The surface of the phage protein covered by the binder was formed mostly by helices, with loops at its margins, and mixed aliphatic and aromatic side chains with polar groups. The binder was a helical minibinder of 90 residues. All structures and binding outcomes described here were computed, and none was measured in an assay.

Target sequence: MKKDKIVLFIDGKEETFERDLAKNPLNLTDYTNAGYLTYASANFNKKEEIKPKDVDNIMEANIKFIVAYFQNQFTYDQCKNGLNPAFMNVLLPKLLEKAQGVVGGEEFPKK

Starting binder: MSEEFDFDEFLAQMADLARRLQELFQEAIEDDDFSDEKIEKLRRLFDELRKLQREILKRIDDEEIFRKLSPYFAMMGWIYAAIYLFLNRN

A model of the two together, with the target as the first chain:
Amino acid sequence: MKKDKIVLFIDGKEETFERDLAKNPLNLTDYTNAGYLTYASANFNKKEEIKPKDVDNIMEANIKFIVAYFQNQFTYDQCKNGLNPAFMNVLLPKLLEKAQGVVGGEEFPKK
Amino acid sequence: MSEEFDFDEFLAQMADLARRLQELFQEAIEDDDFSDEKIEKLRRLFDELRKLQREILKRIDDEEIFRKLSPYFAMMGWIYAAIYLFLNRN
């Protein structure tokens, strides 16, 4: 049984949000959202000149993916302002692996 | 030469570079150390990953394989954007 968790700093304290995959299984929307972020990321990474707008756009794509993955339990602004960059660094790859159906031995290194 | 493209080897290289980028970024955040030296090291790893991404994408045209690389592509973009925003915070 797998639960995904995110911790956001909201109104001066840490709030934990969960998605229980047994109760709220991954669906086609999650797959589609993961696909969009993957294409957006690859296109961002290959740009020869990265402009401030490109940075804004890719950050927005990442935050929108997270909000949708956790089923709108928190807003875009709450996620953007409350998410710890260190935690995001670990969280994002895991969620993408799950949403796209990639299972098993391709986890990002933890150490 | 493209005759002996070993996708598993490229995945291993990408995973290693991504791990090193992730670790260095984590270190910079935890130490609150975004010195020019640290930023330059992060930039070099990012550039190496971009070169690898470019080489891999020249050789694959299968969406399923492309999506398998999603954790690496997303991590690259996220870290670049986070560093950019950190260095330009007002």

Binder helix 3 supplied most of the starting interface, with additional contacts from helices 1 and 2. Every swap was made in the binder, and each variant was built on and compared with the incumbent, the best design to that point.

The first variant was Glu23→Asp/Gly77→Asn/Leu85→Gln. Glu23 in helix 1 had no steady contact, while in helix 3 the Gly77 backbone hydrogen-bonded to target Asn45 and Leu85 lay against target Val55 and Met59. This binder was a far weaker predicted hit than the incumbent. Asn77 reached target Ser41, Phe44 and Ile58, but Gln85 made only glancing contact, so lost hydrophobic packing may have contributed.

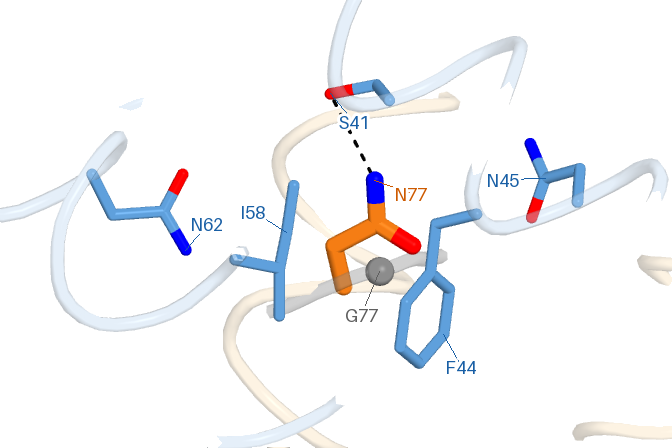
Gly77→Asn (old residue gray, new orange) with target Ser41, Phe44, Asn45, Ile58 and Asn62 (blue). Dashes in these pictures mark polar contacts in a single prediction; the discussion ignores those that don't recur across predictions.

Phe66→Tyr/Ser70→Asp/Gly77→Asn altered helix 3 alone. Besides the Gly77 contact, Phe66 had covered target Thr38, Tyr39 and Ala42, and Ser70 had touched target Thr38 and hydrogen-bonded to Gln100. The target was predicted to find this a far looser partner. No reliable binding geometry emerged, leaving the cause unresolved.

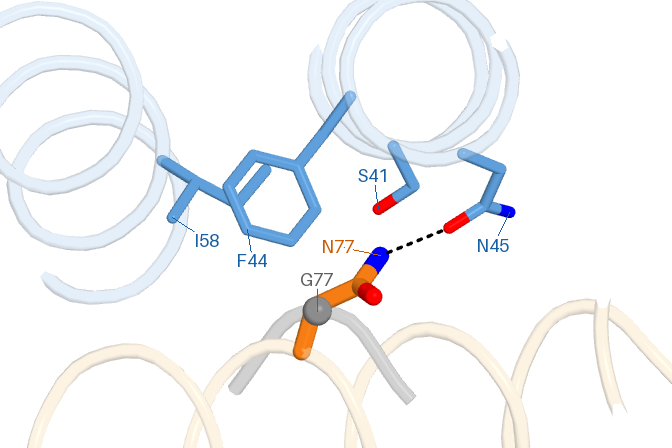
Gly77→Asn with target Ser41, Phe44, Asn45 and Ile58.

Before Gln26→Asn/Phe66→Trp/Phe73→Gln, Gln26 in helix 1 met target Ala86 and Asn89, and both helix 3 phenylalanines rested on target Ala42. The combination seemed unfavorable to modelled binding. Asn26 and Gln73 kept their predecessors' partners, but Trp66 lost target Thr38 and Tyr39, and binder Arg67 lost a hydrogen bond to target Gln100. The larger ring may have seated poorly, although its effect was not isolated.

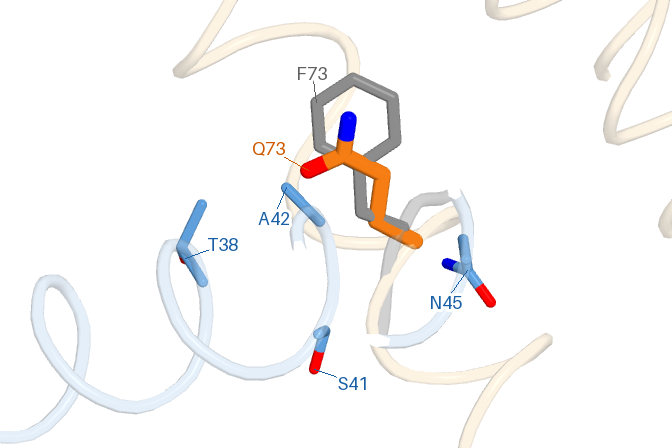
Phe73→Gln with target Thr38, Ser41, Ala42 and Asn45.

Gln26→Asn/Ala74→Val shortened the same amide and enlarged a helix 3 alanine that touched target Leu92. Predicted binding persisted about unchanged. Asn26 kept the hydrogen bond to target Asn89 but left Ala86, while Val74 contacted target Leu37, Ser41, Leu92 and Leu96. A small branched side chain apparently fitted there, without net benefit in this pairing.

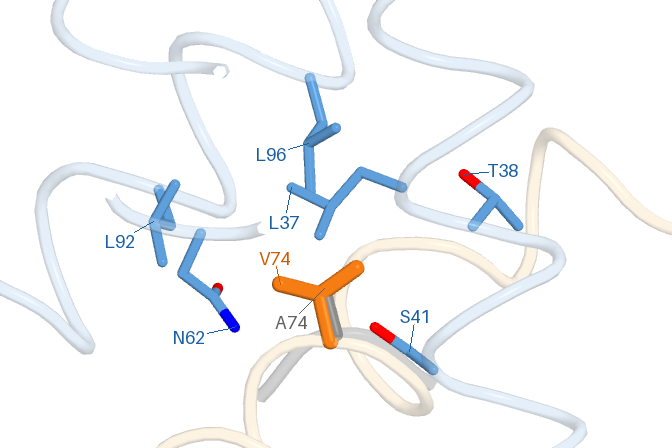
Ala74→Val with target Leu37, Ser41, Leu92 and Leu96.

Gln53→Tyr/Phe73→Tyr replaced a helix 2 glutamine that hydrogen-bonded to target Asn45 and the Ala42 backbone, and a phenylalanine that met the same residues. Under these swaps, computed binding was far worse. Tyr53 lay against target Asn45 and Lys46, and Tyr73 against target Ser41. Both had left Ala42, suggesting that the added bulk disturbed a close fit.

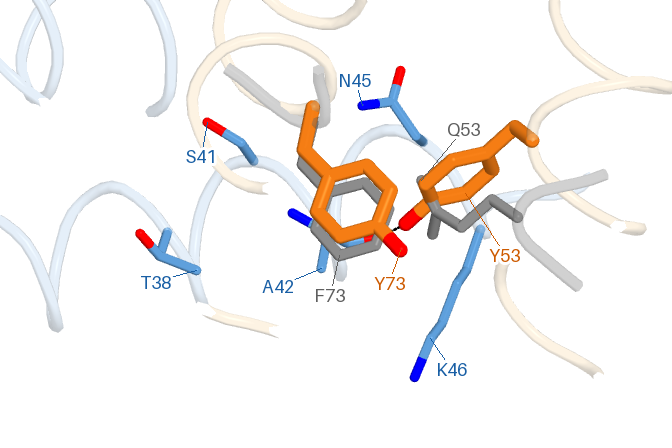
Gln53→Tyr/Phe73→Tyr with target Ser41, Ala42, Asn45 and Lys46.

Gln53→Met/Ala74→Ser removed the amide facing target Ala42 and Asn45 and placed a hydroxyl beside target Leu92. In the model, this rendered the binder far less sticky. Met53 touched target Asn45 without hydrogen bonding, and Ser74 only grazed its largely nonpolar surroundings. Either mismatch in polarity could have been costly.

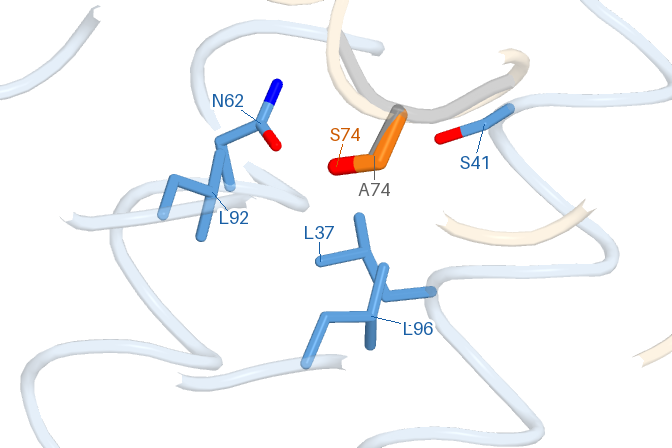
Ala74→Ser with target Leu37, Ser41, Asn62, Leu92 and Leu96.

Gln26→Arg/Arg50→Tyr/Leu85→Val spanned all three helices. Gln26 had contacted target Ala86 and Asn89, Arg50 had hydrogen-bonded to the target backbone at Asn45 and Lys47, and Leu85 had covered target Val55 and Met59. The variant was a much weaker predicted hit and could not be placed with confidence. Tyrosine lacks arginine's flexible array of hydrogen-bond donors, but that explanation remained conjectural.

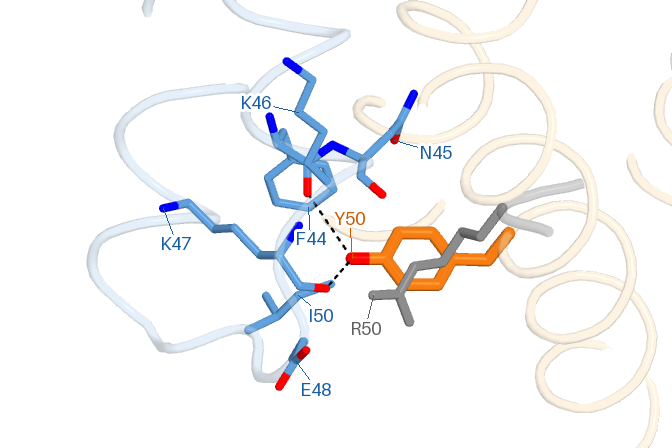
Arg50→Tyr with target Asn45, Lys46, Lys47 and Ile50.

In Ala18→Asp/Arg67→Val/Tyr80→His, the helix 1 alanine had no steady partner. In helix 3, Arg67 had hydrogen-bonded to target Tyr31 and Gln100, and Tyr80 had leaned on target Phe44 and Ile50. The target was expected to find this a much looser partner. The modelled complex was too uncertain to show which swap mattered.

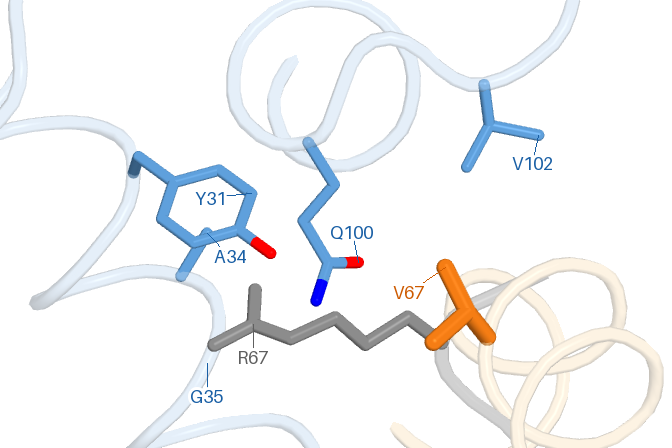
Arg67→Val with target Tyr31, Ala34, Gly35 and Gln100.

Gln53→Val/Arg67→Met put nonpolar side chains where Gln53 had bonded to target Ala42 and Asn45, and Arg67 to target Tyr31 and Gln100. The pair appeared unfavorable to predicted binding. Val53 scarcely reached Asn45, and Met67 contacted target Thr38 and Gln100 but lost Tyr31. The missing side-chain hydrogen bonds plausibly contributed.

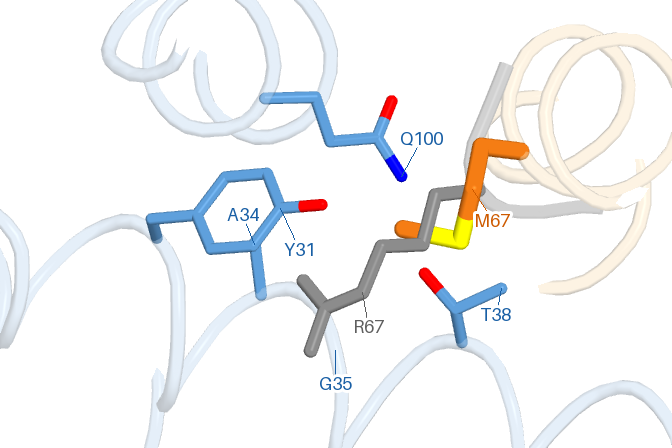
Arg67→Met with target Tyr31, Thr38 and Gln100.

Before Gln22→Ser/Ser70→Gly/Ala81→Val, Gln22 in helix 1 hydrogen-bonded to target Asn89, Ser70 met target Thr38 and Gln100, and Ala81 in helix 3 just brushed target Val55, Ile58 and Met59. Predicted binding improved, and this variant became the incumbent. Ser22 still bonded to Asn89, Gly70 made little contact, and Val81 settled against target Val55 and Met59 as binder Leu85 withdrew from them. Binder Trp78 also gained a hydrogen bond to the target Pro85 backbone. Valine may have filled the hydrophobic patch better, but no single swap could be credited.

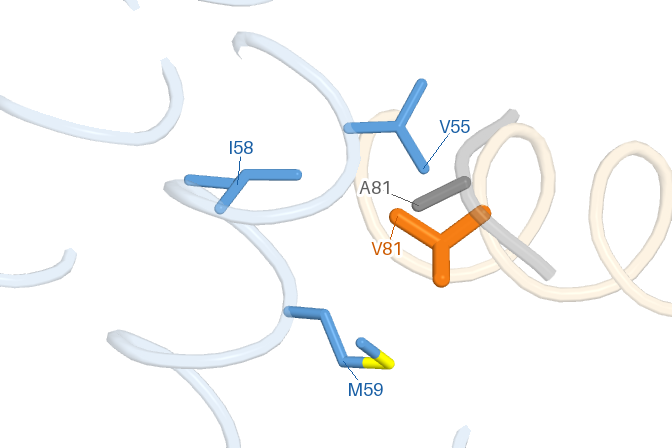
Ala81→Val with target Val55, Ile58 and Met59.

Met75→Gln/Ala82→Ile changed helix 3 where Met75 lay on target Pro93 and Ala82 hardly reached target Pro85. Under these swaps, computed binding was better, and both were carried into the new incumbent. Gln75 hydrogen-bonded to the backbone and side chain of target Asn89, while binder Gln26 gave up its bond to that residue. Ile82 rested against Pro85. Pairing amide with amide, and an aliphatic side chain with a proline ring, could each have helped.

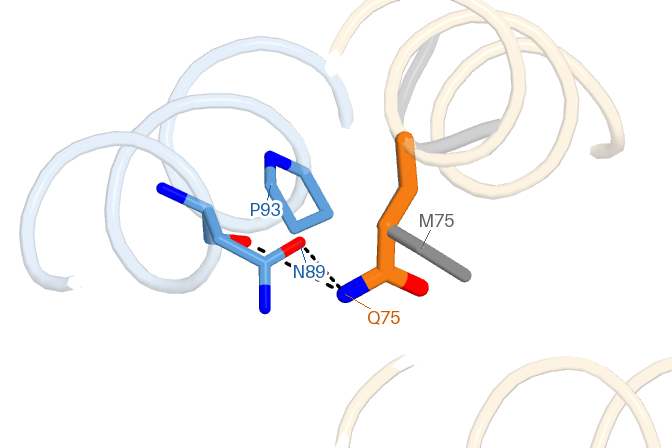
Met75→Gln with target Asn89 and Pro93.

Leu52→Val/Phe73→Trp replaced a helix 2 leucine with no steady contact and the ring lying on target Ser41 and Ala42. This made the binder far less sticky in the prediction. Trp73 kept the same partners, but binder Arg50, Gln53 and Gln75 lost hydrogen bonds to target Asn45, Ala42 and Asn89, respectively. As with tyrosine, a larger ring at position 73 may have displaced its neighbors.

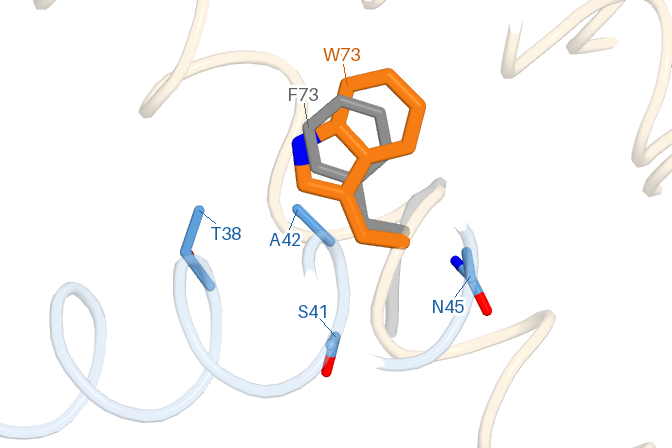
Phe73→Trp with target Thr38, Ser41, Ala42 and Asn45.

Gln26→Met/Arg67→Met exchanged side chains that hydrogen-bonded to the target, Gln26 at the Ala86 backbone and Arg67 at Tyr31 and Gln100. This binder was a weaker predicted hit than the incumbent. Met26 lay against target Ala86 and Asn89, and Met67 against target Gly35, Thr38 and Gln100. Nonpolar contact apparently did not make up for the lost polar interactions.

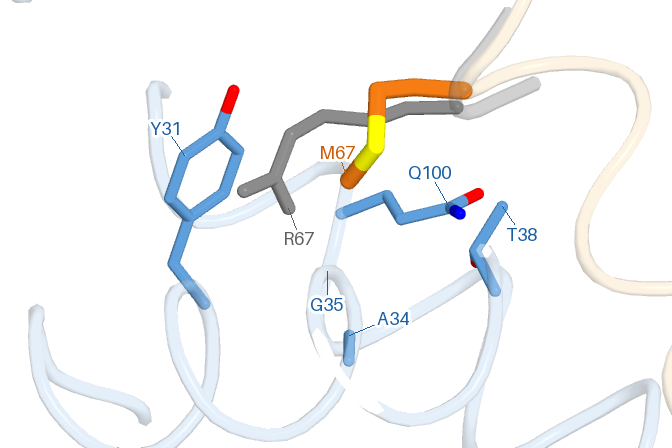
Arg67→Met with target Tyr31, Gly35, Thr38 and Gln100.

Arg67→Met/Gly77→Asn removed the same arginine and added a side chain where glycine lightly touched target Phe44 and Asn45. The target was predicted to find it a far looser partner. Met67 again lost target Tyr31, Asn77 pressed against target Ser41, Phe44 and Ile58, and binder Gln53, Gln75 and Trp78 shed contacts. Crowding at position 77 may have compounded the loss of arginine in this setting.

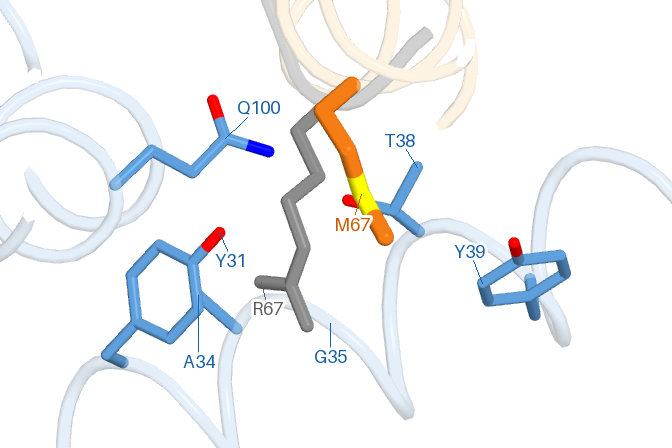
Arg67→Met with target Tyr31, Gly35, Thr38, Tyr39 and Gln100.

Before Phe7→Val/Gly70→Pro, Phe7 in helix 1 lay against target Phe108, and Gly70 skimmed target Thr38 and Leu96. The swaps seemed strongly unfavorable to modelled binding, and no dependable complex was obtained. Proline may have distorted helix 3, although loss of the aromatic pairing was also a possible cause.

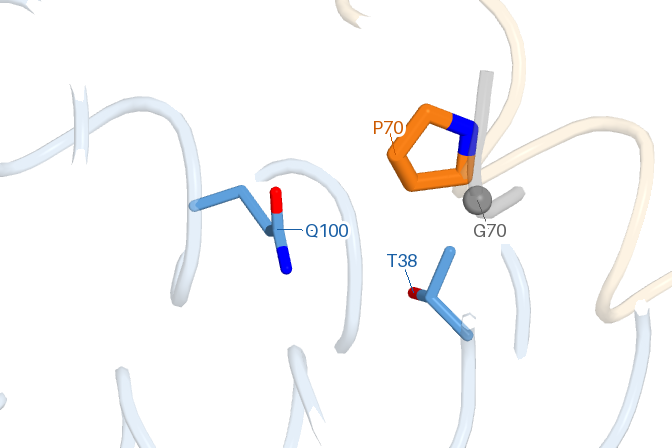
Gly70→Pro with target Thr38 and Gln100.

Ile65→Val/Pro71→Thr altered helix 3 where Ile65 touched target Phe108 and Pro71 sat against target Pro93, Leu96 and Glu97. Predicted binding deteriorated sharply. Thr71 retained the proline's partners, but the shorter Val65 lost Phe108, and binder Gln75 lost its bond to the target Asn89 backbone. These modest changes did not clearly explain so large a decline.

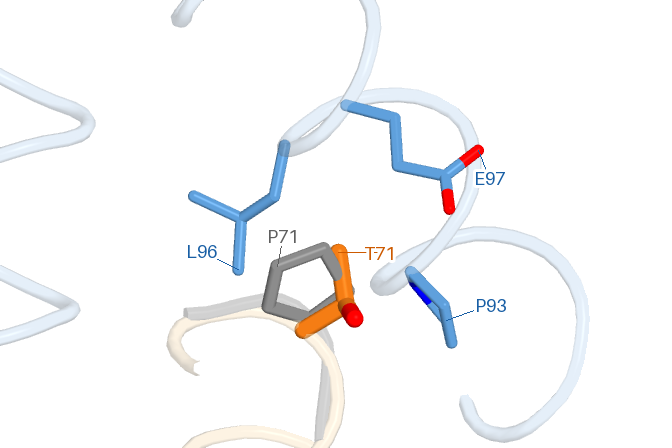
Pro71→Thr with target Pro93, Leu96 and Glu97.

In Gln53→Val/Gly77→Asn/Leu85→Gln, the original glutamine had bonded to target Ala42 and Asn45, the glycine had grazed target Phe44 and Asn45, and the leucine by now only brushed target Met59. Computed binding was essentially unaffected, and the incumbent was retained. Val53 touched Asn45, Asn77 hydrogen-bonded to target Asn45 and the Ser41 backbone, and Gln85 had no steady partner. Asn77, previously seen only in much poorer variants, may here have taken over the polar role of Gln53, while binder Val81 had perhaps made Leu85 dispensable.

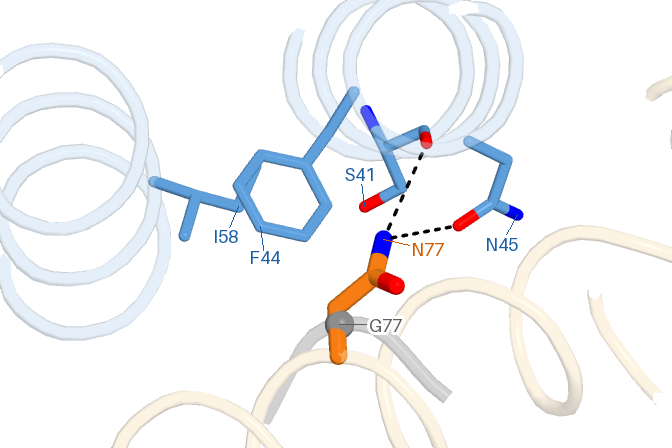
Gly77→Asn with target Ser41, Phe44, Asn45 and Ile58.

The best design overall carried Gln22→Ser/Ser70→Gly/Met75→Gln/Ala81→Val/Ala82→Ile. It had a confidently modelled interface and was predicted to bind far better than the starting binder.

Final binder: MSEEFDFDEFLAQMADLARRLSELFQEAIEDDDFSDEKIEKLRRLFDELRKLQREILKRIDDEEIFRKLGPYFAQMGWIYVIIYLFLNRN

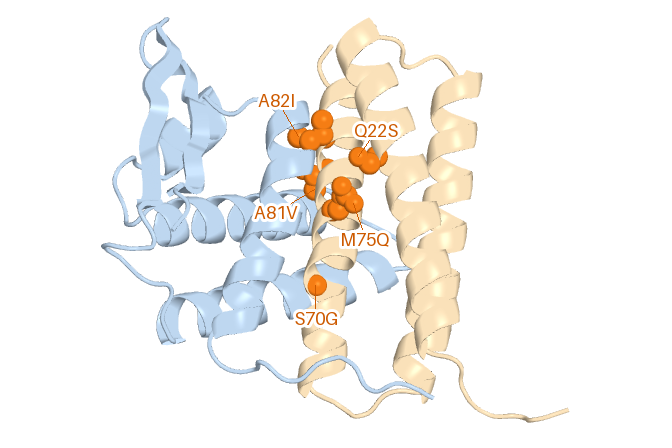
The final complex, with the target pale blue, the binder pale orange and the side chains that differ from the start as orange spheres.

The predictions favored a binder whose helix 3 matched the target's nonpolar patches closely. Trp78, never varied, lay among target Met59, Pro85, Met88 and Leu92, and Tyr80 covered target Phe44 and Ile50. The improved designs placed branched aliphatic residues at binder position 81, facing target Val55, Ile58 and Met59, and at position 82, facing target Pro85. Phenylalanine was favored at binder positions 66 and 73, glycine or serine at 70, and a small nonpolar residue at 74, with Pro71 retained and Phe7 and Ile65 against target Phe108.

Around this core, the predictions favored hydrogen-bonding side chains: Ser22 and Gln75 toward target Asn89, Arg67 toward target Tyr31 and Gln100, and Arg50 and Gln53 around target Asn45. They disfavored variants with larger rings at binder positions 66 or 73, a nonpolar residue at 67, proline or aspartate at 70, or serine at 74. Replacing Gln53 and introducing Asn77 were each tolerated only in the variant that combined them. Because every variant carried several swaps, these preferences remained inferences from combinations.